# Nanobody substitutions against a helix-hairpin-helix domain protein

The target was a helix-hairpin-helix domain-containing protein from Methylobacteriaceae.

Target sequence: MTPLAESPPLNADRSETQQASDNSGPAAVSVVDLNTASVAELNGLKGGGMIGRAIAQRRPYASVDQLLSKRVLSRSTYERIKNQVTVR

Starting nanobody, numbered sequentially along the chain: EVQLVESGGGLVQPGGSLRLSCTASGMTSDDYLMGWYRQAPGNQRELAATITSGGNTAYADSVKGRFTISRDKNTVYLQMNSLKPEDTAVYYCHLALLPEYGPSLEYWGQGTQVTVSS

Predicted starting complex, target first:
């Protein structure tokens, strides 16, 4: 029985291209809903920094790409966090 | 305790229109969103339309241009025009309280059947 504490293990090994795997996302990290998540949850997105209030202030969203079209986030920040969020 | 009272729904022919309403009471915050999710048999529940307490809206691509969400005080309306058989589903009123601190709280209506059929 594998421990449930299998964290985000880009057991990244080797000087590999672990960063390059983010376009599909590492396996199944919990996904945060743009419309209902707390500011604290949104501030916890990996690579996002303190973006929670900015996201909350521009609600609602019908799709994740509205973080760009509504100019909520920079392209670089959006690219880092887009696989960690959803619109449920 | 937040309470949601839904009304509307029914049977309509393709191309027809229906209007759903949902009245909310008991909110402890001015920061919330309301909206409608729908679930067809065999499918997952999906967001159709939502509106914030400030009046900003969002729509699923499948309903844009045909559905309009609006609100009057604590009542939200979903005007559904140009209805298609694929809009057949149970529609659930949804409310999320969004406190600045602490977790959001979500509430659901009992569901209202919308059937689009000849």
């Amino acid at each position: 029985m594998t421990p449930l504490a299998e964290s985000p293990p880009l057991n990244a090994d080797r000087s590999e291209t672990q960063q390059a795997s983010d376009n599909s996302g590492p396996a199944a990290v919990s996904v945060v809903d743009l419309n209902t998540a707390s500011v604290a949850e949104l501030n916890g997105l990996k690579g996002g920094g303190m973006i929670g209030r900015a996201i909350a202030q521009r609600r609602p969203y019908a799709s994740v790409d509205q973080l760009l079209s509504k100019r909520v986030l920079s392209r670089s920040t959006y690219e880092r966090i887009k696989n960690q969020v959803t619109v449920r | 305790e937040v309470q949601l009272v839904e009304s509307g729904g029914g049977l309509v022919q393709p191309g027809g229109s229906l209007r759903l309403s949902c009245t909310a009471s008991g909110m402890t915050s001015d920061d919330y969103l309301m909206g409608w999710y729908r679930q067809a048999p065999g499918n997952q529940r999906e967001l159709a339309a939502t509106i914030t307490s400030g009046g900003n809206t969002a729509y699923a691509d499948s309903v844009k241009g045909r559905f309009t969400i609006s609100r009057d005080k604590n009542t939200v309306y979903l005007q559904m025009n140009s209805l298609k058989p694929e809009d057949t589903a149970v529609y659930y009123c949804h409310l999320a309280l969004l406190p600045e601190y602490g977790p959001s709280l979500e509430y659901w209506g009992q569901g209202t059947q919308v059937t689009v059929s000849s």

All structures and effects described here were computed from a model of the interface, and none was measured.

## 1. Position 56

Substituting N to D at position 56, in CDR2, left predicted binding essentially unchanged. Both side chains only grazed target R59 and P60, probably too loosely for the new negative charge to profit from the arginine. The starting sequence remained the template.

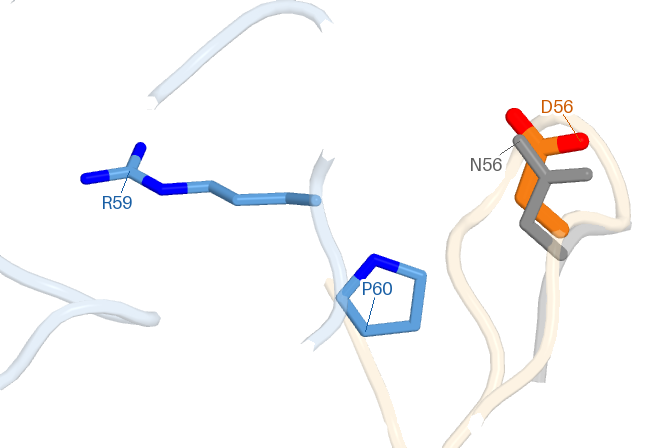
N to D at position 56 near target R59 and P60, with the old side chain gray, the new one orange and target residues blue. In every panel, a dashed line is a polar contact in that particular model; some don't hold up in repeat predictions, and the text doesn't count them.

## 2. Positions 56 and 57

Pairing N to D at position 56 with T to W at position 57 was favored by the calculation. Since D56 alone had been neutral, the tryptophan seemed to make the difference. Its own contacts did not show why: like the threonine, it only brushed target P60, while D56 stayed at the fringe. Framework L47, however, came to rest against target A62 and V87, suggesting a small shift in how the nanobody sat. This design became the template.

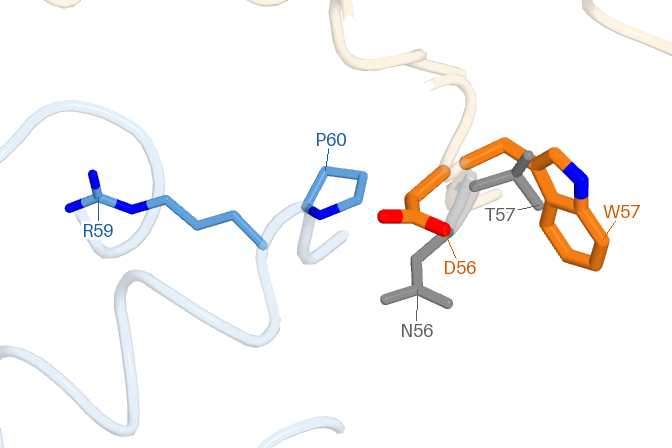
N to D at position 56 and T to W at position 57, with target R59 and P60.

## 3. Position 50

T to P at position 50, in CDR2, was strongly disfavored by the calculation. The threonine had lain against target P60, but the variant could not be placed reliably, leaving no new contacts to interpret. Proline removes a backbone NH and restricts the chain, which this particular sequence may have accommodated poorly. The template was kept.

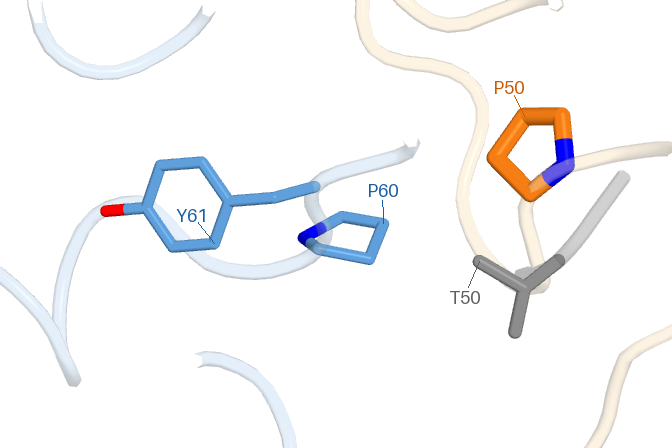
T to P at position 50, laid onto the template's pose, with target P60 and Y61.

## 4. Positions 50 and 52

Together, T to P at position 50 and T to N at position 52 were predicted to boost binding. P50 sat against target P60, while N52 traded the threonine's contact with that residue for a hydrogen bond to the backbone of target R59. Binder L47 left target A62, binder A58 left target P60, and CDR3 S104 lost its hydrogen bond to the target T36 backbone.

Only N52 separated this design from design 3, so the proline's effect depended on its surroundings, though the new hydrogen bond was not necessarily the reason. Both substitutions entered the template.

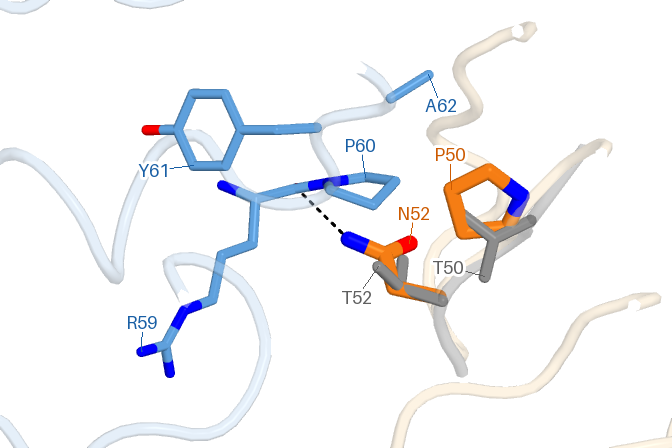
T to P at position 50 and T to N at position 52, with target R59, P60, Y61 and A62.

## 5. Position 33

L to I at position 33, in CDR1, was expected to enhance affinity. The leucine had touched target N35 and P60; the isoleucine kept both and reached R59, while binder N52 also settled against target P60. Moving the side-chain branch closer to the backbone plausibly gave a better fit to these loops with no change in size. This became the template.

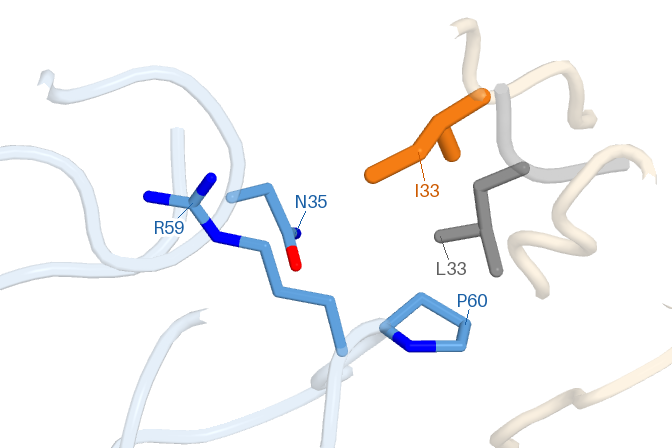
L to I at position 33, with target N35, R59 and P60.

## 6. Positions 33 and 58

I to P at position 33, combined with A to V at position 58, was computed to be highly unfavorable. In the template, I33 had bridged target N35, R59 and P60, and CDR2 A58 had nestled against target Y61 and A62. No dependable binding geometry emerged for the variant. Proline might have distorted CDR1, or valine might have crowded a snug site, but the effects could not be separated. Neither was retained.

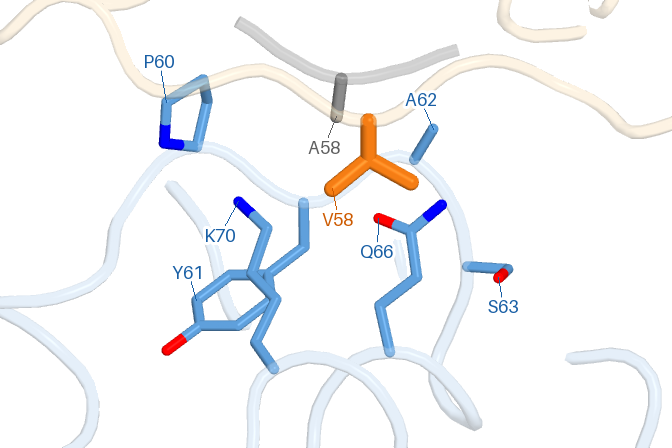
A to V at position 58, laid onto the template's pose, with target P60, Y61, A62, S63, Q66 and K70.

## 7. Positions 31 and 52

The calculation was indifferent to D to N at position 31 together with N to T at position 52. CDR1 residue 31 made no lasting target contact in either form. T52 gave up the backbone hydrogen bond to target R59 but leaned on R59 and P60, and binder A58 replaced I33 in touching target P60. These exchanges may have roughly balanced. The template stayed as it was.

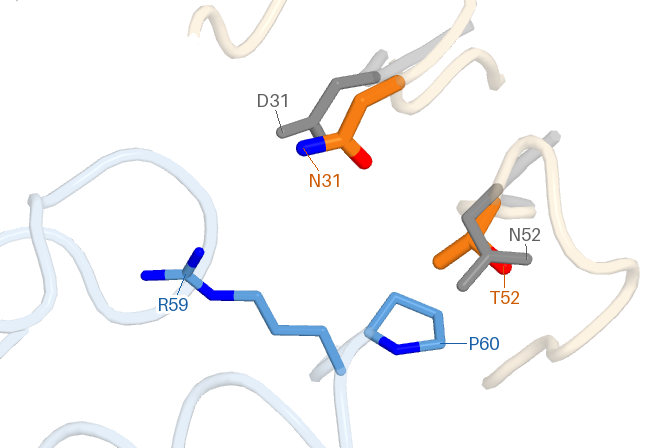
N to T at position 52 and D to N at position 31, with the template laid onto the new pose beside target R59 and P60.

## 8. Positions 50 and 56

Reverting P to T at position 50 and D to N at position 56 was predicted to diminish binding. T50 still met target P60, and N56 remained marginal to target R59 and P60. Binder L47 and A58 even regained target A62 and P60, respectively, so the contacts did not explain the decline. Given the earlier neutrality at position 56, losing the proline was the likelier cause, although it was not isolated. The template kept P50 and D56.

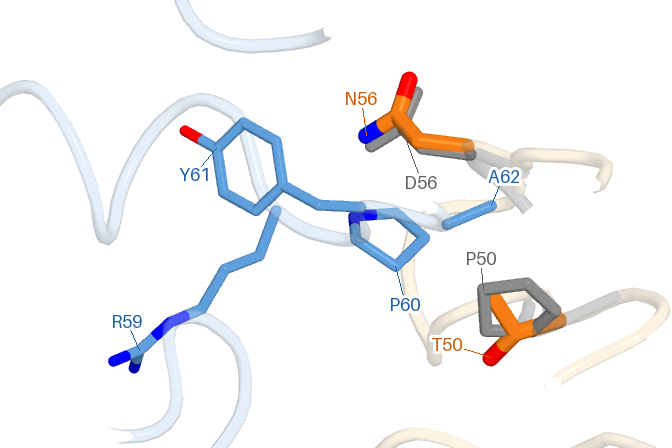
P to T at position 50 and D to N at position 56, with target R59, P60, Y61 and A62.

## 9. Positions 52 and 97

Expected affinity held about level with N to T at position 52 and L to E at position 97. T52 stayed against target P60 without the hydrogen bond to R59, and binder A58 again gained P60 as I33 lost it. CDR3 residue 97 never steadily engaged the target, which probably explained why a charge was tolerated there. The pair was not adopted.

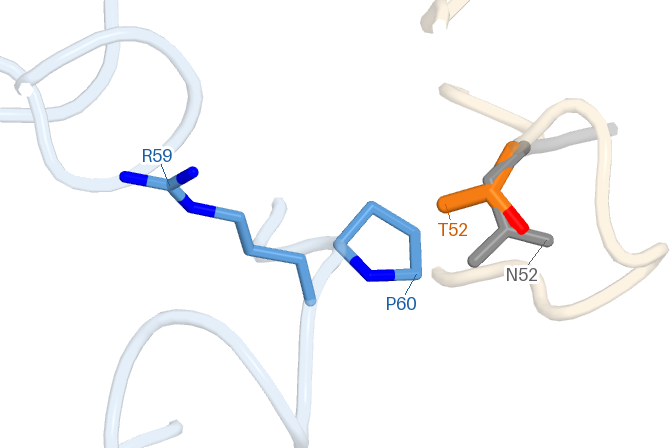
N to T at position 52, with target R59 and P60.

## 10. Position 50

P to F at position 50 was expected to reduce affinity sharply. The phenylalanine still touched target P60, but contacts changed around it. Binder L47 gained target A62, binder A58 gained target P60, and binder W57 formed a backbone hydrogen bond to target K70. Framework D61 moved away from the like-charged target D65, but framework Y37 lost its hydrogen bond to the target R88 backbone. The bulky ring may have levered the nanobody into a poorer position despite those gains. P50 stayed.

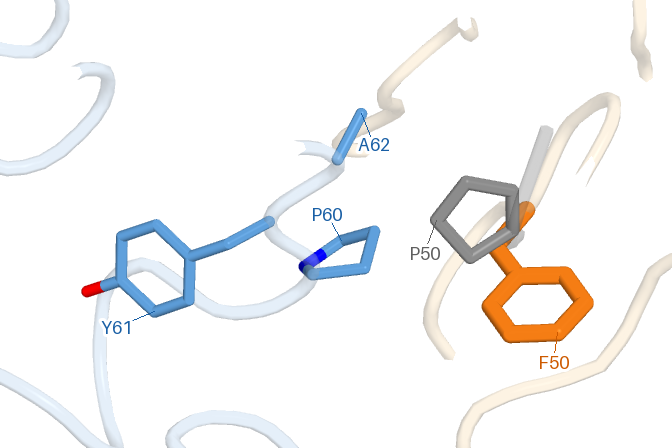
P to F at position 50, with target P60, Y61 and A62.

## 11. Position 96

The calculation heavily disfavored A to R at position 96, in CDR3. Where the alanine had only skimmed target T36, the arginine pressed against it and brought a positive charge close to target R88. Binder I33, L47 and S104 lost their contacts with target P60, V87 and T36, respectively. Crowding was a plausible cause, perhaps worsened by charge repulsion. The template kept A96.

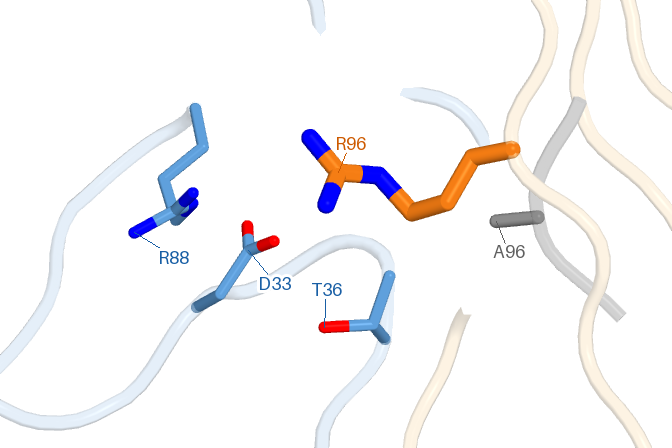
A to R at position 96, with target D33, T36 and R88.

## 12. Positions 31 and 107

D to N at position 31 and Y to F at position 107 were computed to be neutral together. Neither the CDR1 site nor the CDR3 site engaged the target consistently, before or after, so removing a charge and a hydroxyl presumably mattered little to the interface. The template was unchanged.

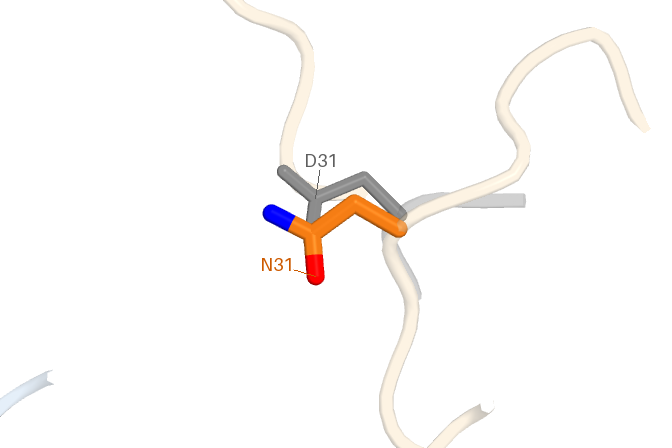
D to N at position 31, with the template laid onto the new pose and no target residue near enough to draw.

## 13. Positions 98 and 104

L to D at position 98, along with S to G at position 104, was predicted to diminish binding severely. Both original CDR3 residues had rested on target T36, and the variant's placement was too uncertain to assign contacts. Aspartate put a charge where a nonpolar side chain had been, while glycine removed a side chain and may have loosened the loop. Either could have been responsible, and both were discarded.

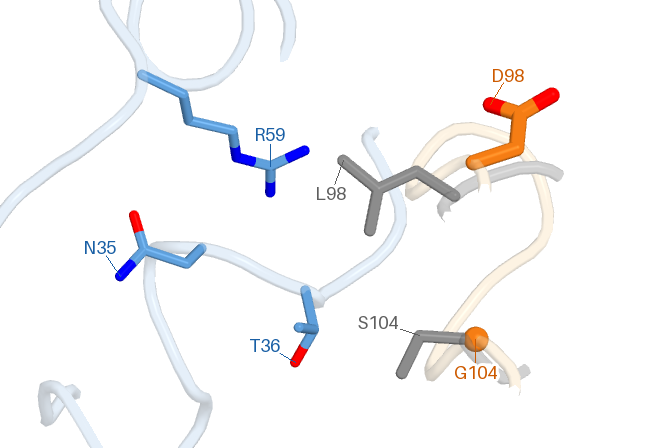
L to D at position 98 and S to G at position 104, with target N35, T36 and R59.

## 14. Position 52

On its own, N to T at position 52 made little difference to predicted binding. The threonine kept target P60 and lost the hydrogen bond to R59, with binder A58 once more replacing I33 against P60. That bond therefore appeared dispensable. This sequence differed from the strongly disfavored design 3 only by I33, suggesting that either I33 or N52 could make P50 workable. The template retained N52.

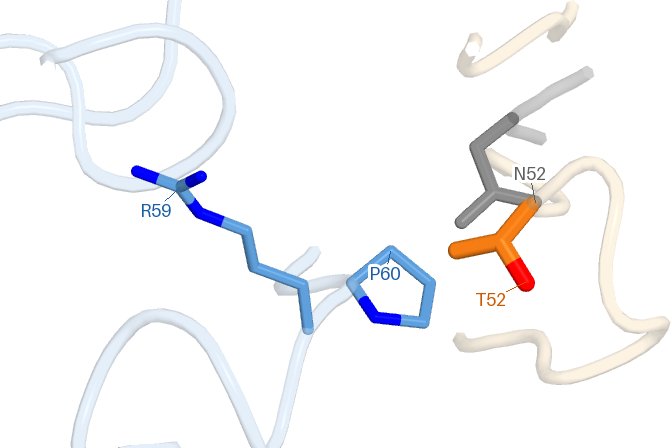
N to T at position 52, with target R59 and P60.

## 15. Positions 31 and 97

Combining D to N at position 31 with L to E at position 97 was neither favored nor disfavored by the calculation. Old and new side chains alike lacked stable target contacts, consistent with both sites lying outside the binding surface. Neither substitution was carried forward.

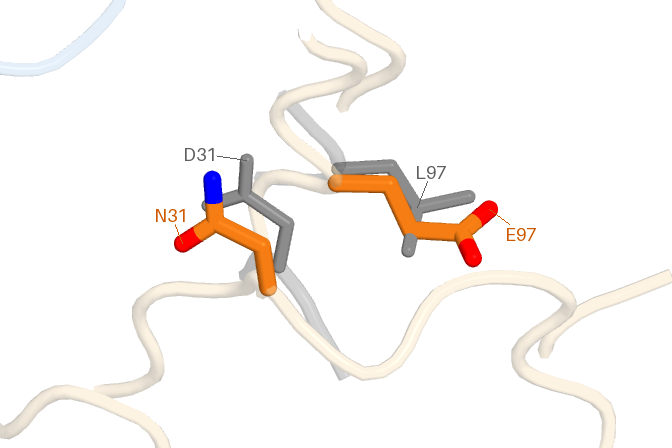
D to N at position 31 and L to E at position 97, with the template laid onto the new pose and no target residue within drawing range.

## 16. Positions 59 and 96

Y to I at position 59 with A to L at position 96 was computed to be very unfavorable. CDR2 residue 59 kept its backbone hydrogen bond to target Q66. L96 made fuller contact with target T36 than the alanine had, while binder S104 lost its own, as it had with R96. Because leucine is uncharged, this echo pointed to size as a problem at position 96, though I59 could also have contributed. The template stood.

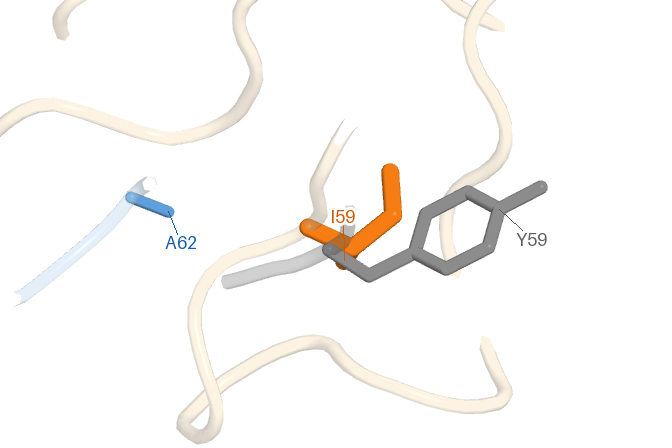
Y to I at position 59, with target A62.

## What the predictions favor against this target

Design 5 was the best overall, with a confidently modelled interface and predicted binding far better than at the start. It carried L to I at position 33, T to P at 50, T to N at 52, N to D at 56 and T to W at 57.

Final sequence: EVQLVESGGGLVQPGGSLRLSCTASGMTSDDYIMGWYRQAPGNQRELAAPINSGGDWAYADSVKGRFTISRDKNTVYLQMNSLKPEDTAVYYCHLALLPEYGPSLEYWGQGTQVTVSS

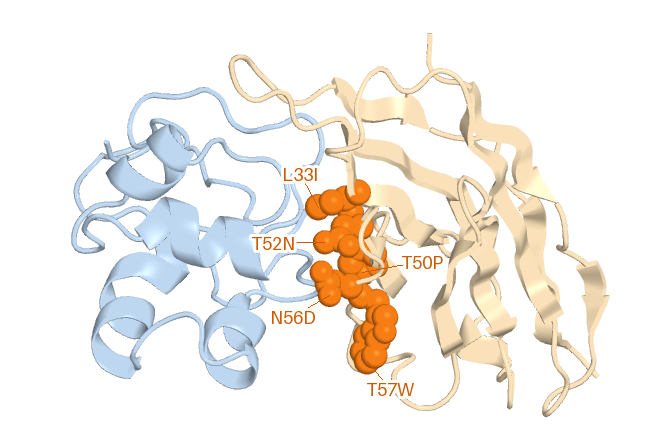
The whole final complex, with the target pale blue, the nanobody pale orange and side chains that differ from the start as orange spheres.

The predictions favored compact side chains fitted around the target loop from R59 to A62. On the binder, that meant isoleucine over leucine at position 33, proline at 50 when supported by I33 or N52, and asparagine or threonine at 52. A58 lay against target Y61 and A62, and W57 appeared to help indirectly.

At target T36, the favored arrangement was nonpolar L98 and small S104, with alanine at binder position 96 leaving them room. Framework Y37 and L47 met target R88 and V87, and the backbone of binder Y59 bonded to target Q66, although Y37 and L47 were never varied. Neither was binder D61, which remained near the like-charged target D65.

The calculations argued against an aromatic ring at binder position 50, a large or positive residue at 96, and the pairs P33 with V58, D98 with G104, and I59 with L96. The peripheral substitutions tried at 31, 56, 97 and 107 offered no evident predicted gain.